A leucine on a loop of the target lies where the binder's first and third helices meet, offering its side chain for packing and its backbone for hydrogen bonding. The target is a Cupin 2 conserved barrel domain-containing protein from Leucobacter sp. 7(1), and its partner is a 71-residue minibinder.

Target sequence, possibly one domain of the protein: MGAAPPRVIGATPVAPPAGHTGKPDQISPTKGTMTLISLPTLHEELRAEAEAAGTPLARRHITAGARLQQLAIWLPAGGVLPEHGNPGEARLHILSGQVRFIEIGAERTHTLVAGDLFAVPDALHRVEADTESLLLLSFVPGAELHTPA

Starting binder: SPEDEEELRRAYREVNRAFFRLFLNPNEEQRERAIRALDTFLDILRRHFRNSPDYRRIYRGYERVRERLAQ

Predicted starting complex, target first:
């Protein structure tokens, strides 16, 4: 476990964690064709969008398909994706960074890191970023959701 | 009772649906719908499930969500 300092230090200065006191961001429209997506470019664009708008996070629709929907989400270190439900069948892919996925009303928290692909449970949840993070949410809306036991 | 459990399941599904709609389109109307869905779910829990295992933890968890949303 050789220990270069965590990159968290570099993620701190730009987007304060207190962004949760502001209004939620709007989901930006897809730019140009969606055939090829550059992850480094997407990351830079979403960070810049949040900084320019002064929002606590930034989100973008990537896929305009008839069934499959994909949403990219950028969070600063300490940022939070507020409570939301499962949209149906959904997968969360961590493209960059580290986050905690927190199920409401349960004692379950999942630490997710870059490269992880997570099947979103049928539960109300929130996401808290430990470091600046880029997430991809892929979902097919309209599936019946399970109730908590 | 099975009837109370079904009522709770329906209320829970509406919470999830309302919060996802709010997540996609943050606005006052969707925020108010999410609060109403939470209030219905919390009321059913309190009236019919107060003695259930984990009641206090579940109720308090969703109550905190309502508090954050109402601010």
């Amino acid at each position: 476990m050789g220990a270069a300092p965590p990159r968290v230090i570099g993620a701190t200065p730009v987007a304060p964690p207190a962004g949760h006191t502001g209004k939620p961001d709007q989901i930006s429209p897809t730019k140009g064709t969606m055939t090829l997506i550059s992850l480094p470019t997407l990351h830079e664009e979403l960070r810049a969008e949040a900084e320019a708008a002064g929002t606590p996070l930034a989100r973008r629709h990537i896929t305009a398909g008839a069934r499959l929907q994909q949403l990219a989400i950028w969070l600063p270190a300490g940022g939070v994706l507020p409570e939301h439900g499962n949209p149906g069948e959904a997968r969360l892919h961590i493209l960059s960074g580290q986050v905690r996925f927190i199920e409401i009303g349960a004692e379950r928290t999942h630490t997710l890191v870059a490269g992880d692909l997570f099947a979103v449970p049928d539960a109300l949840h929130r996401v808290e970023a430990d470091t600046e993070s880029l997430l991809l949410l892929s979902f097919v809306p309209g599936a019946e959701l399970h109730t908590p036991a | 009772s099975p009837e109370d459990e079904e009522e709770l399941r329906r209320a829970y599904r509406e919470v999830n649906r309302a919060f996802f709609r709010l997540f996609l389109n943050p606005n006052e109307e969707q925020r108010e719908r999410a609060i109403r869905a939470l209030d219905t779910f919390l009321d059913i829990l309190r009236r019919h499930f107060r003695n259930s295992p984990d009641y206090r933890r579940i109720y308090r968890g969703y109550e905190r969500v309502r508090e954050r949303l109402a601010q």

No experiment backs the structures or binding outcomes here; all are computed predictions.

At the start, binder helix 1 lays F19 against that leucine, L124, with F20 against target P87 and F139, and F23 against target R59, L71, L81 and H84. Binder helix 3 sets Y62 and V65 on target I104 and L124, while its R68 forms a salt bridge with target E83. Each step makes replacements in the running best, initially this starting binder.

Q: What does I58->Y + Y62->H, both in helix 3, do?

A: It is predicted to stabilize the complex and becomes the running best. Binder I58 only grazes target G105, whereas Y58 rests on G105 and A106, plausibly because a flat ring suits a loop with so little side-chain bulk. Binder H62 keeps the contacts with target I104 and L124. The binder also shifts, bringing its Y12 and N16 against target A123 and its V15 against target L124. Neither replacement can be credited alone.

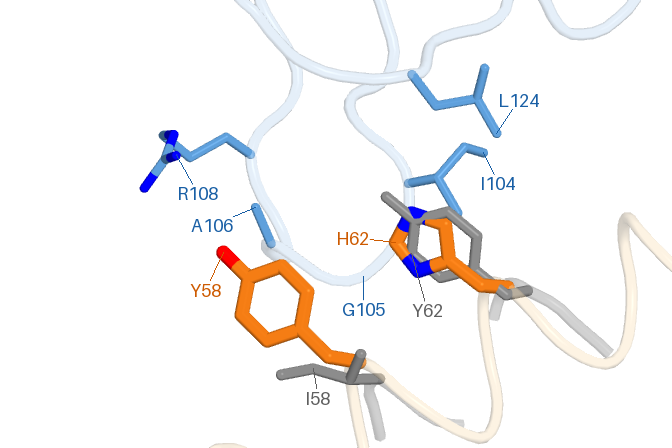
I58->Y + Y62->H near target I104, G105, A106 and L124, with old side chains gray, new ones orange and target residues blue. These views use one predicted model apiece and draw its polar contacts as dashes; the description keeps to bonds found in a majority of the models.

Q: How does F20->W + R57->Y, in helices 1 and 3, fare?

A: Predicted affinity decreases sharply, and no reliable binding arrangement emerges. In the running best, F20 fits against target G85, P87, L137 and F139, and R57 hydrogen-bonds to the backbone of target G105. A bulkier ring or the loss of arginine could be responsible.

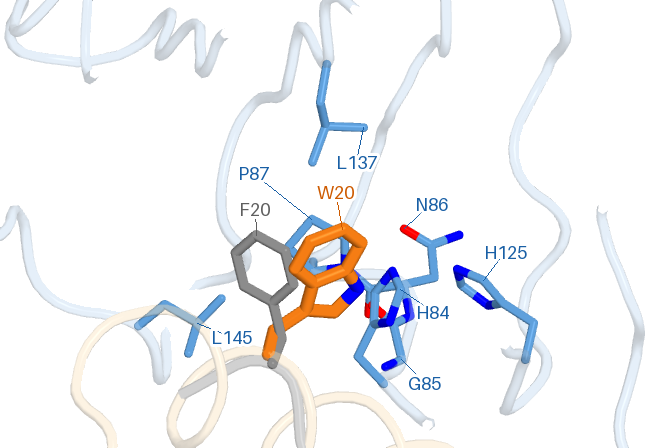
F20->W, overlaid on the earlier pose, near target G85, P87 and L137.

Q: What about V15->I + F20->W + F23->L, all in helix 1?

A: The predicted effect is negative. Binder I15 still meets target L124, and W20 trades target G85 for H84. Binder L23 keeps the backbone hydrogen bond to target R59 and gains P82 but loses L71, perhaps lacking phenylalanine's reach. As the binder moves, its N16 stops packing against target A123 and its H62 leaves target L124.

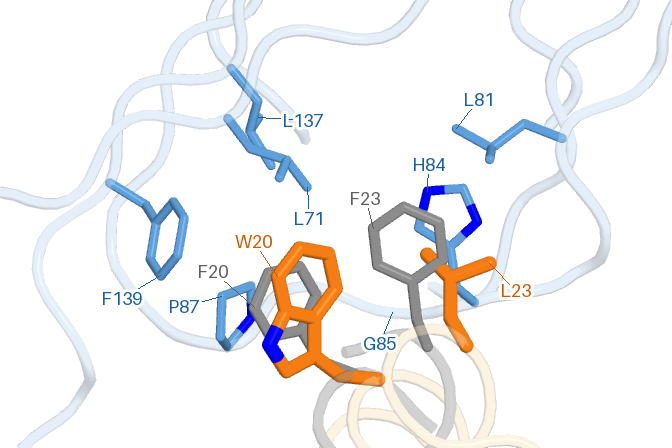
F20->W + F23->L among target L71, L81, H84, P87 and F139.

Q: What follows from R21->I + Y58->F + H62->Y, in helices 1 and 3?

A: This set is predicted to destabilize the complex. Binder R21 hydrogen-bonds to the backbone of target E144 and touches L145, while I21 finds no lasting partner. The new rings retain the old contacts, but binder Y12 loses its hydrogen bond to target L124, and binder N16 switches a backbone partner from target N86 to L124. The disturbed hydrogen bonding may explain the decline.

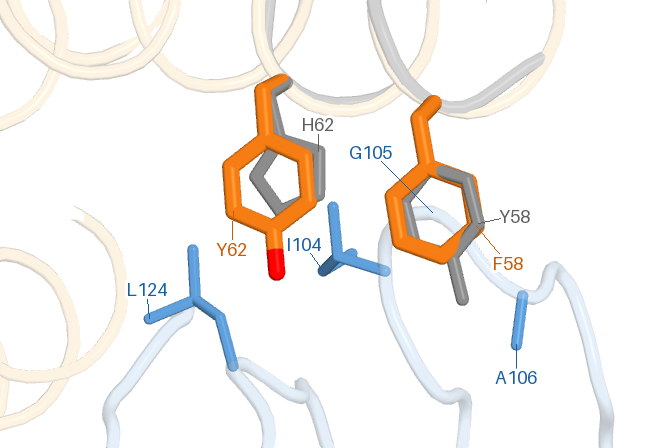
Y58->F + H62->Y near target I104, G105, A106 and L124, with the old binder overlaid on the new pose.

Q: How does helix 1 respond to E14->N + N16->Y + F19->Y?

A: The predicted effect is strongly negative, and the binder cannot be placed with confidence. Its E14 has no steady partner to lose, but N16 hydrogen-bonds to the target backbone at N86 and A123, and F19 rests on target H84 and L124. Tyrosine may be too large for either spot.

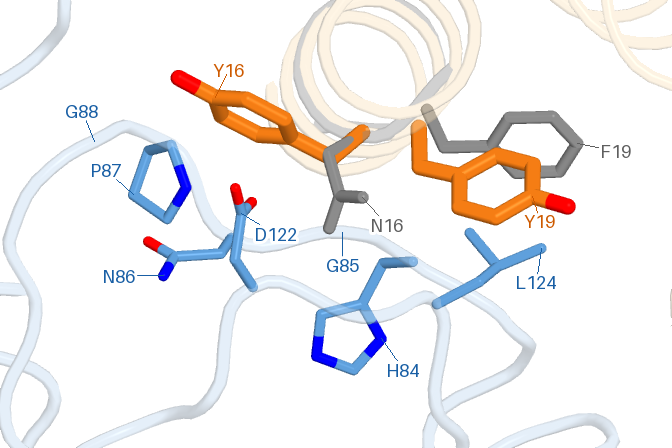
N16->Y + F19->Y, overlaid on the earlier pose, near target H84, N86 and L124.

Q: And N16->Y + R17->Q + F23->L, along the same helix?

A: Predicted affinity decreases greatly, leaving no trustworthy pose. Besides the hydrogen bonds of binder N16, this step puts at risk R17's contact with target L145 and F23's with target L71. Sharing Y16 with the previous step makes that replacement a suspect, though an unproven one.

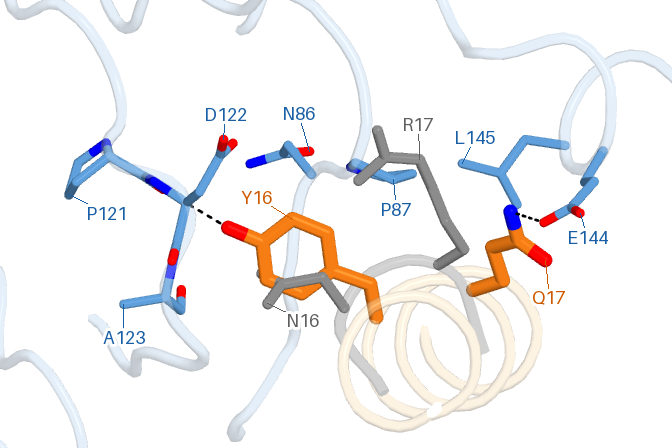
N16->Y + R17->Q near target N86, A123, E144 and L145.

Q: What comes of R17->K + I44->V + R68->K, one in each helix?

A: Predicted affinity is essentially unchanged, so the running best stays. Binder K17 exchanges packing on target L145 for a salt bridge with E144, and binder K68 preserves the bridge to target E83. Position 44 has no lasting target contact either way. The extra charge pair brings no evident net gain.

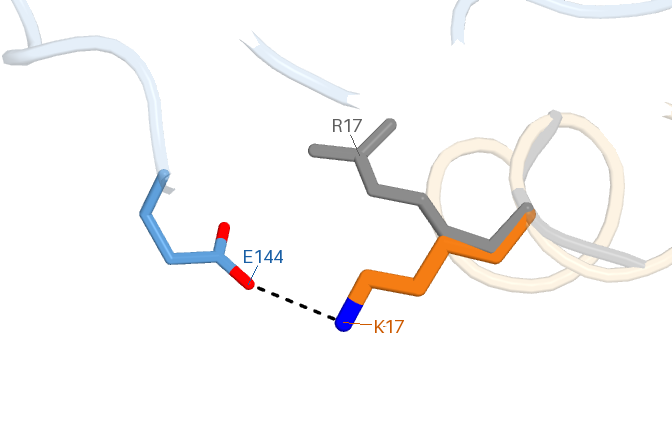
R17->K beside target E144, with the old binder overlaid on the new pose.

Q: What happens with the helix 1 neighbors V15->Y + N16->S?

A: They are predicted to destabilize the complex severely, and the binder's placement becomes uncertain. Tyrosine may crowd target L124, where the compact valine sits, and serine may be too short to reproduce asparagine's hydrogen bonds to the target backbone.

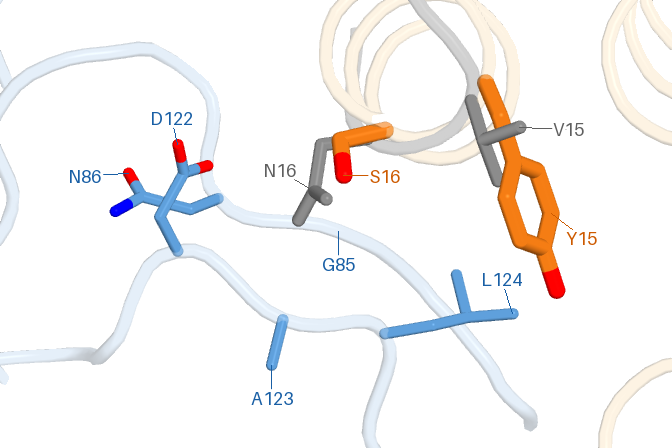
V15->Y + N16->S, overlaid on the earlier pose, near target N86, A123 and L124.

Q: How does R17->K + F19->M + Y55->A, in helices 1 and 3, turn out?

A: Predicted affinity increases, and all three replacements enter the running best. Binder M19 keeps target H84 and L124 and adds E83, possibly because a flexible chain follows this loop surface better than a rigid ring. Binder K17 leaves target L145 and only brushes N86 and P87, position 55 has no steady target contact before or after, and V65 slips off target I104. Methionine is a tempting explanation, but it is not tested alone.

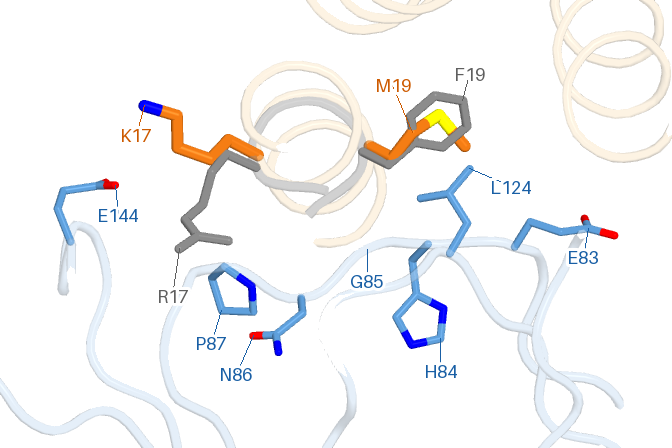
R17->K + F19->M near target E83, H84, N86, P87 and L124.

Q: What does exchanging basic residues in helix 1, R13->K + K17->R, do?

A: The predicted effect is about neutral, and the pair is not kept. Binder K13 turns a glancing contact with target E144 into a salt bridge, while R17 skims target E144 and L145. Target L124 gains a backbone hydrogen bond from binder N16 but loses binder V15. Again, a bridge to target E144 comes with no clear benefit.

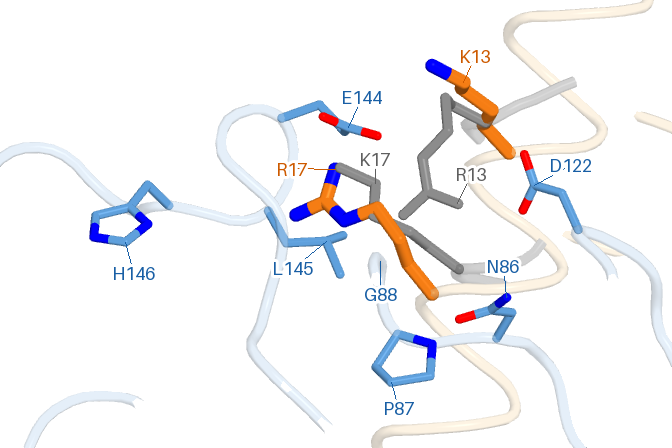
R13->K + K17->R near target D122, E144 and L145.

Q: What about N16->D + G61->A, in helices 1 and 3?

A: Predicted affinity decreases steeply. Binder D16 touches target G85 and N86 but loses the hydrogen bond to the N86 backbone and sits near the negative D122. Aspartate matches asparagine's size yet lacks its hydrogen-bond donor and carries a negative charge, a likely source of the penalty. Binder A61 only grazes target I104 and G105, though it may contribute.

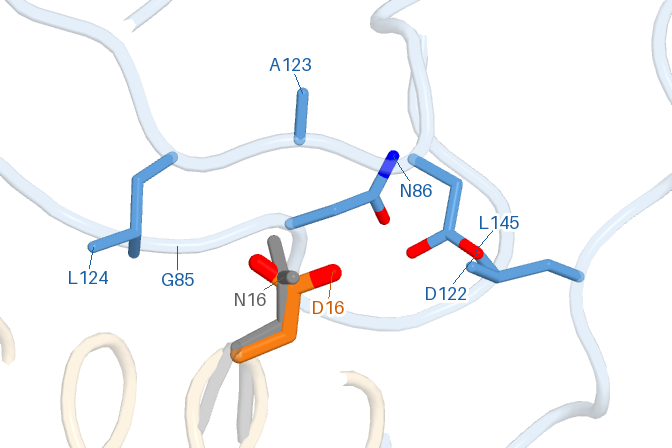
N16->D near target G85, N86 and D122, with the old binder overlaid on the new pose.

Q: How does helix 3 take R57->H + H62->N?

A: The pair is predicted to destabilize the complex. Binder R57 lies along target G105 and E107, whereas H57 hardly reaches G105. Binder N62 likewise keeps only faint contact with target I104 and L124, and M19 loses target E83. The smaller side chains seem to leave this edge of the site poorly covered.

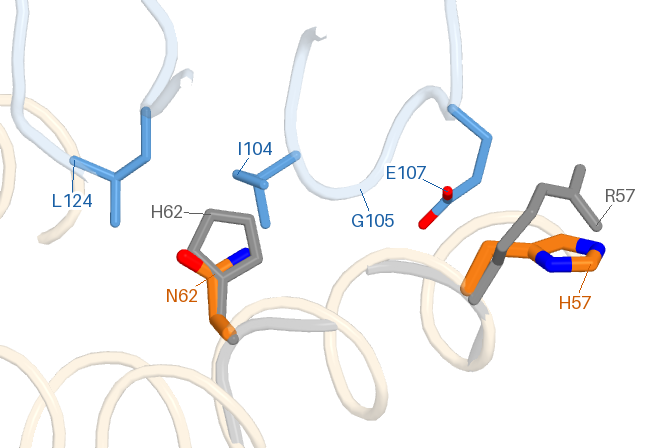
R57->H + H62->N near target I104, G105, E107 and L124.

Q: What results from M19->I + F20->L + L38->D, in helices 1 and 2?

A: The predicted effect is heavily negative, with no dependable structure to inspect. Branched side chains may fit poorly where binder M19 and F20 lie, and D38 would put a charge near the nonpolar target L124.

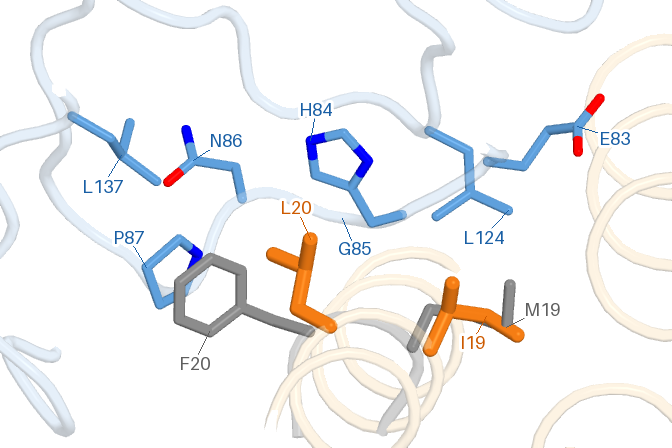
M19->I + F20->L, overlaid on the earlier pose, near target H84, P87, L124 and L137.

Q: Where does M19->L + F23->R + R57->S, in helices 1 and 3, lead?

A: It is predicted to destabilize the complex greatly, and the binding geometry is unresolved. Binder R23 would bring a charge to the greasy patch of target L71 and L81. Leucine and serine may also give up the packing of binder M19 on target E83 and of R57 on target E107.

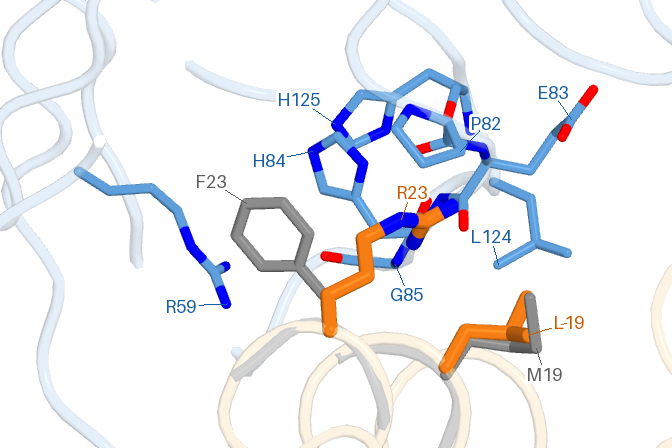
M19->L + F23->R, overlaid on the earlier pose, near target R59, E83, H84 and L124.

Q: What does R13->K + R57->M + R68->K do on those same helices?

A: Predicted affinity holds about level, and the running best stands. Binder M57 rests on target G105 and A106 instead of G105 and E107, hinting that a long side chain matters more here than charge. Binder K68 still pairs with target E83, K13 has no steady partner, and F23 adds packing on target R59.

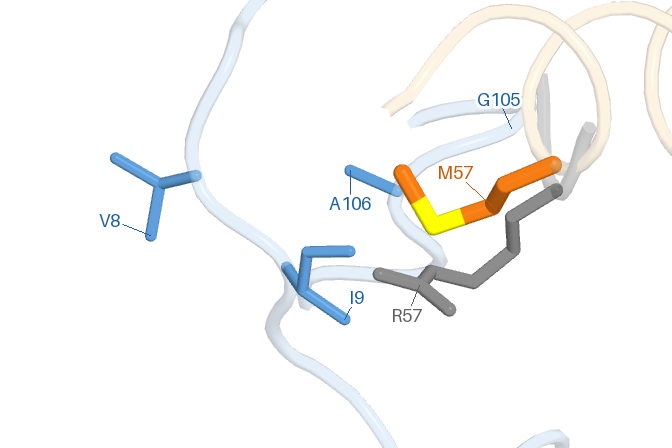
R57->M near target G105 and A106, with the old binder overlaid on the new pose.

Q: How about R13->T + L24->M + G61->L, also in helices 1 and 3?

A: Predicted affinity decreases. Binder T13 picks up target L145, M24 moves from target F139 to L71, and L61 presses on target I104 and G105, while R57 loses target E107. The contacts give no clear explanation, since new packing accompanies the losses.

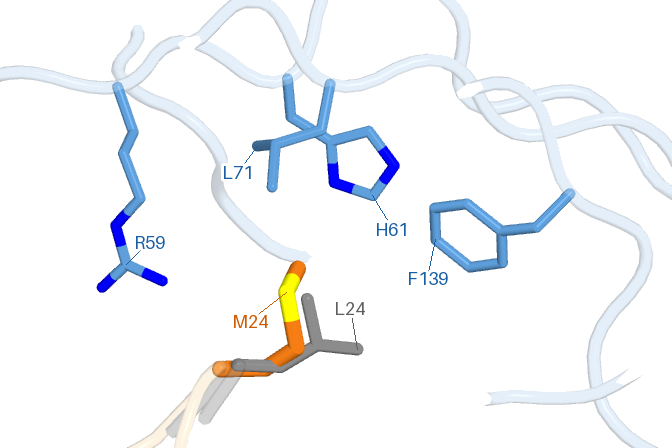
L24->M near target R59, L71 and F139.

Q: What is the effect of Y12->M + R13->N + V15->W, in helix 1?

A: The predicted effect is strongly negative, and no credible pose remains. Methionine lacks the hydroxyl with which binder Y12 can hydrogen-bond to the backbone of target L124, and tryptophan may overfill valine's place beside that leucine. Binder R13, only lightly touching target D122 and E144, seems less likely to matter.

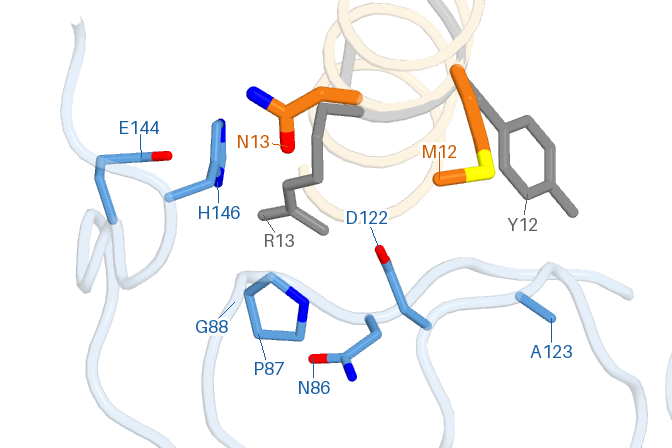
Y12->M + R13->N, overlaid on the earlier pose, near target D122, A123 and E144.

Q: And M19->E + F20->I, farther along that helix?

A: Predicted affinity decreases drastically, without a convincing bound arrangement. Glutamate would set a negative charge beside target E83, and isoleucine probably cannot span target G85, P87, L137 and F139 as the phenyl ring does.

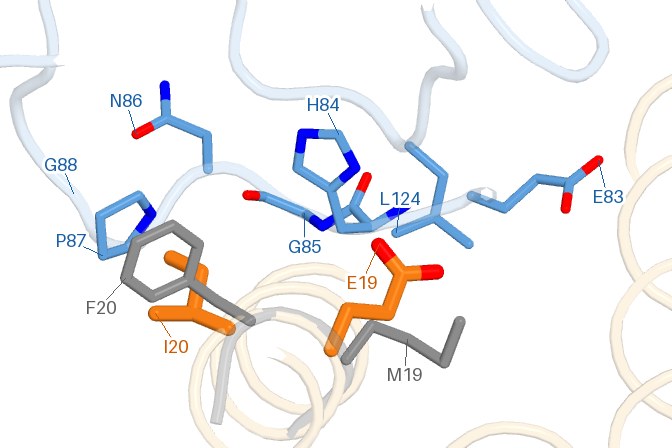
M19->E + F20->I, overlaid on the earlier pose, near target E83, H84, P87 and L124.

Q: What comes of R13->K + R50->P + R68->K, in helix 1, a loop and helix 3?

A: The predicted effect is roughly neutral, and nothing is carried forward. Binder K13 gives up only faint contacts, and position 50 has no steady target partner as either residue. Binder K68 again bridges to target E83, suggesting that either positive side chain serves.

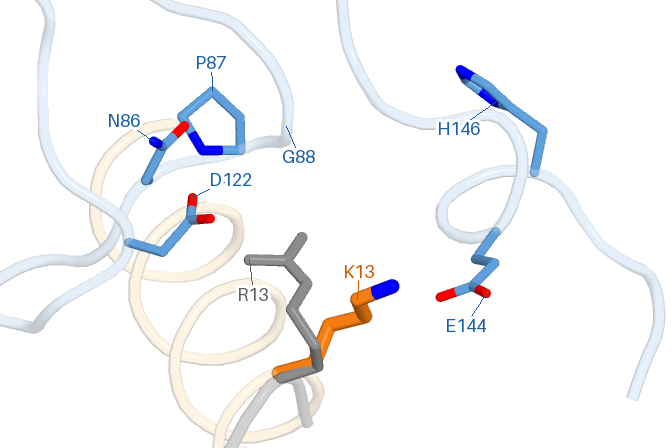
R13->K near target N86, D122 and E144.

The best design overall comes from the ninth step and carries R17->K + F19->M + Y55->A + I58->Y + Y62->H. Its modelled interface is confident, and the predicted effect relative to the start is strongly positive.

Final binder: SPEDEEELRRAYREVNKAMFRLFLNPNEEQRERAIRALDTFLDILRRHFRNSPDARRYYRGHERVRERLAQ

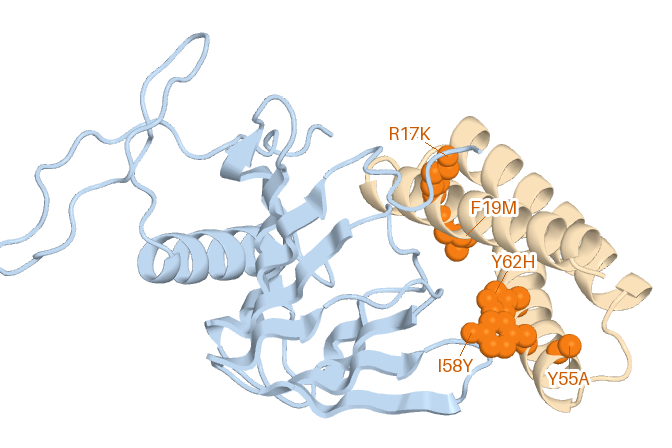
The final complex, with the target pale blue, the binder pale orange and side chains that differ from the start as orange spheres.

The predictions favor a first helix that combines hydrogen bonds to the target backbone with close nonpolar packing. Binder Y12 bonds to target L124 and a neutral N16 to target N86. A compact V15 sits on target L124, and a flexible M19 covers target E83, H84 and L124. Phenylalanine is favored at binder position 20, against target P87, L137 and F139, and at 23, against target L71, L81 and H84, with binder L24 also resting on target F139.

On helix 3, they favor a long side chain at 57 and tyrosine at 58 over the loop around target G105, histidine at 62 against target I104 and L124, and V65 with a positive residue at 68 beside target E83. Arginine and lysine appear interchangeable at binder positions 13, 17 and 68.

Because the replacements come in groups, lessons about single positions remain inferences. With that caution, the predictions argue against large rings at binder positions 15 and 16, acids at 16 and 19 near target D122 and E83, a charge at 23, shorter side chains at 57 and 62, and replacing Y12, N16, F20 or F23.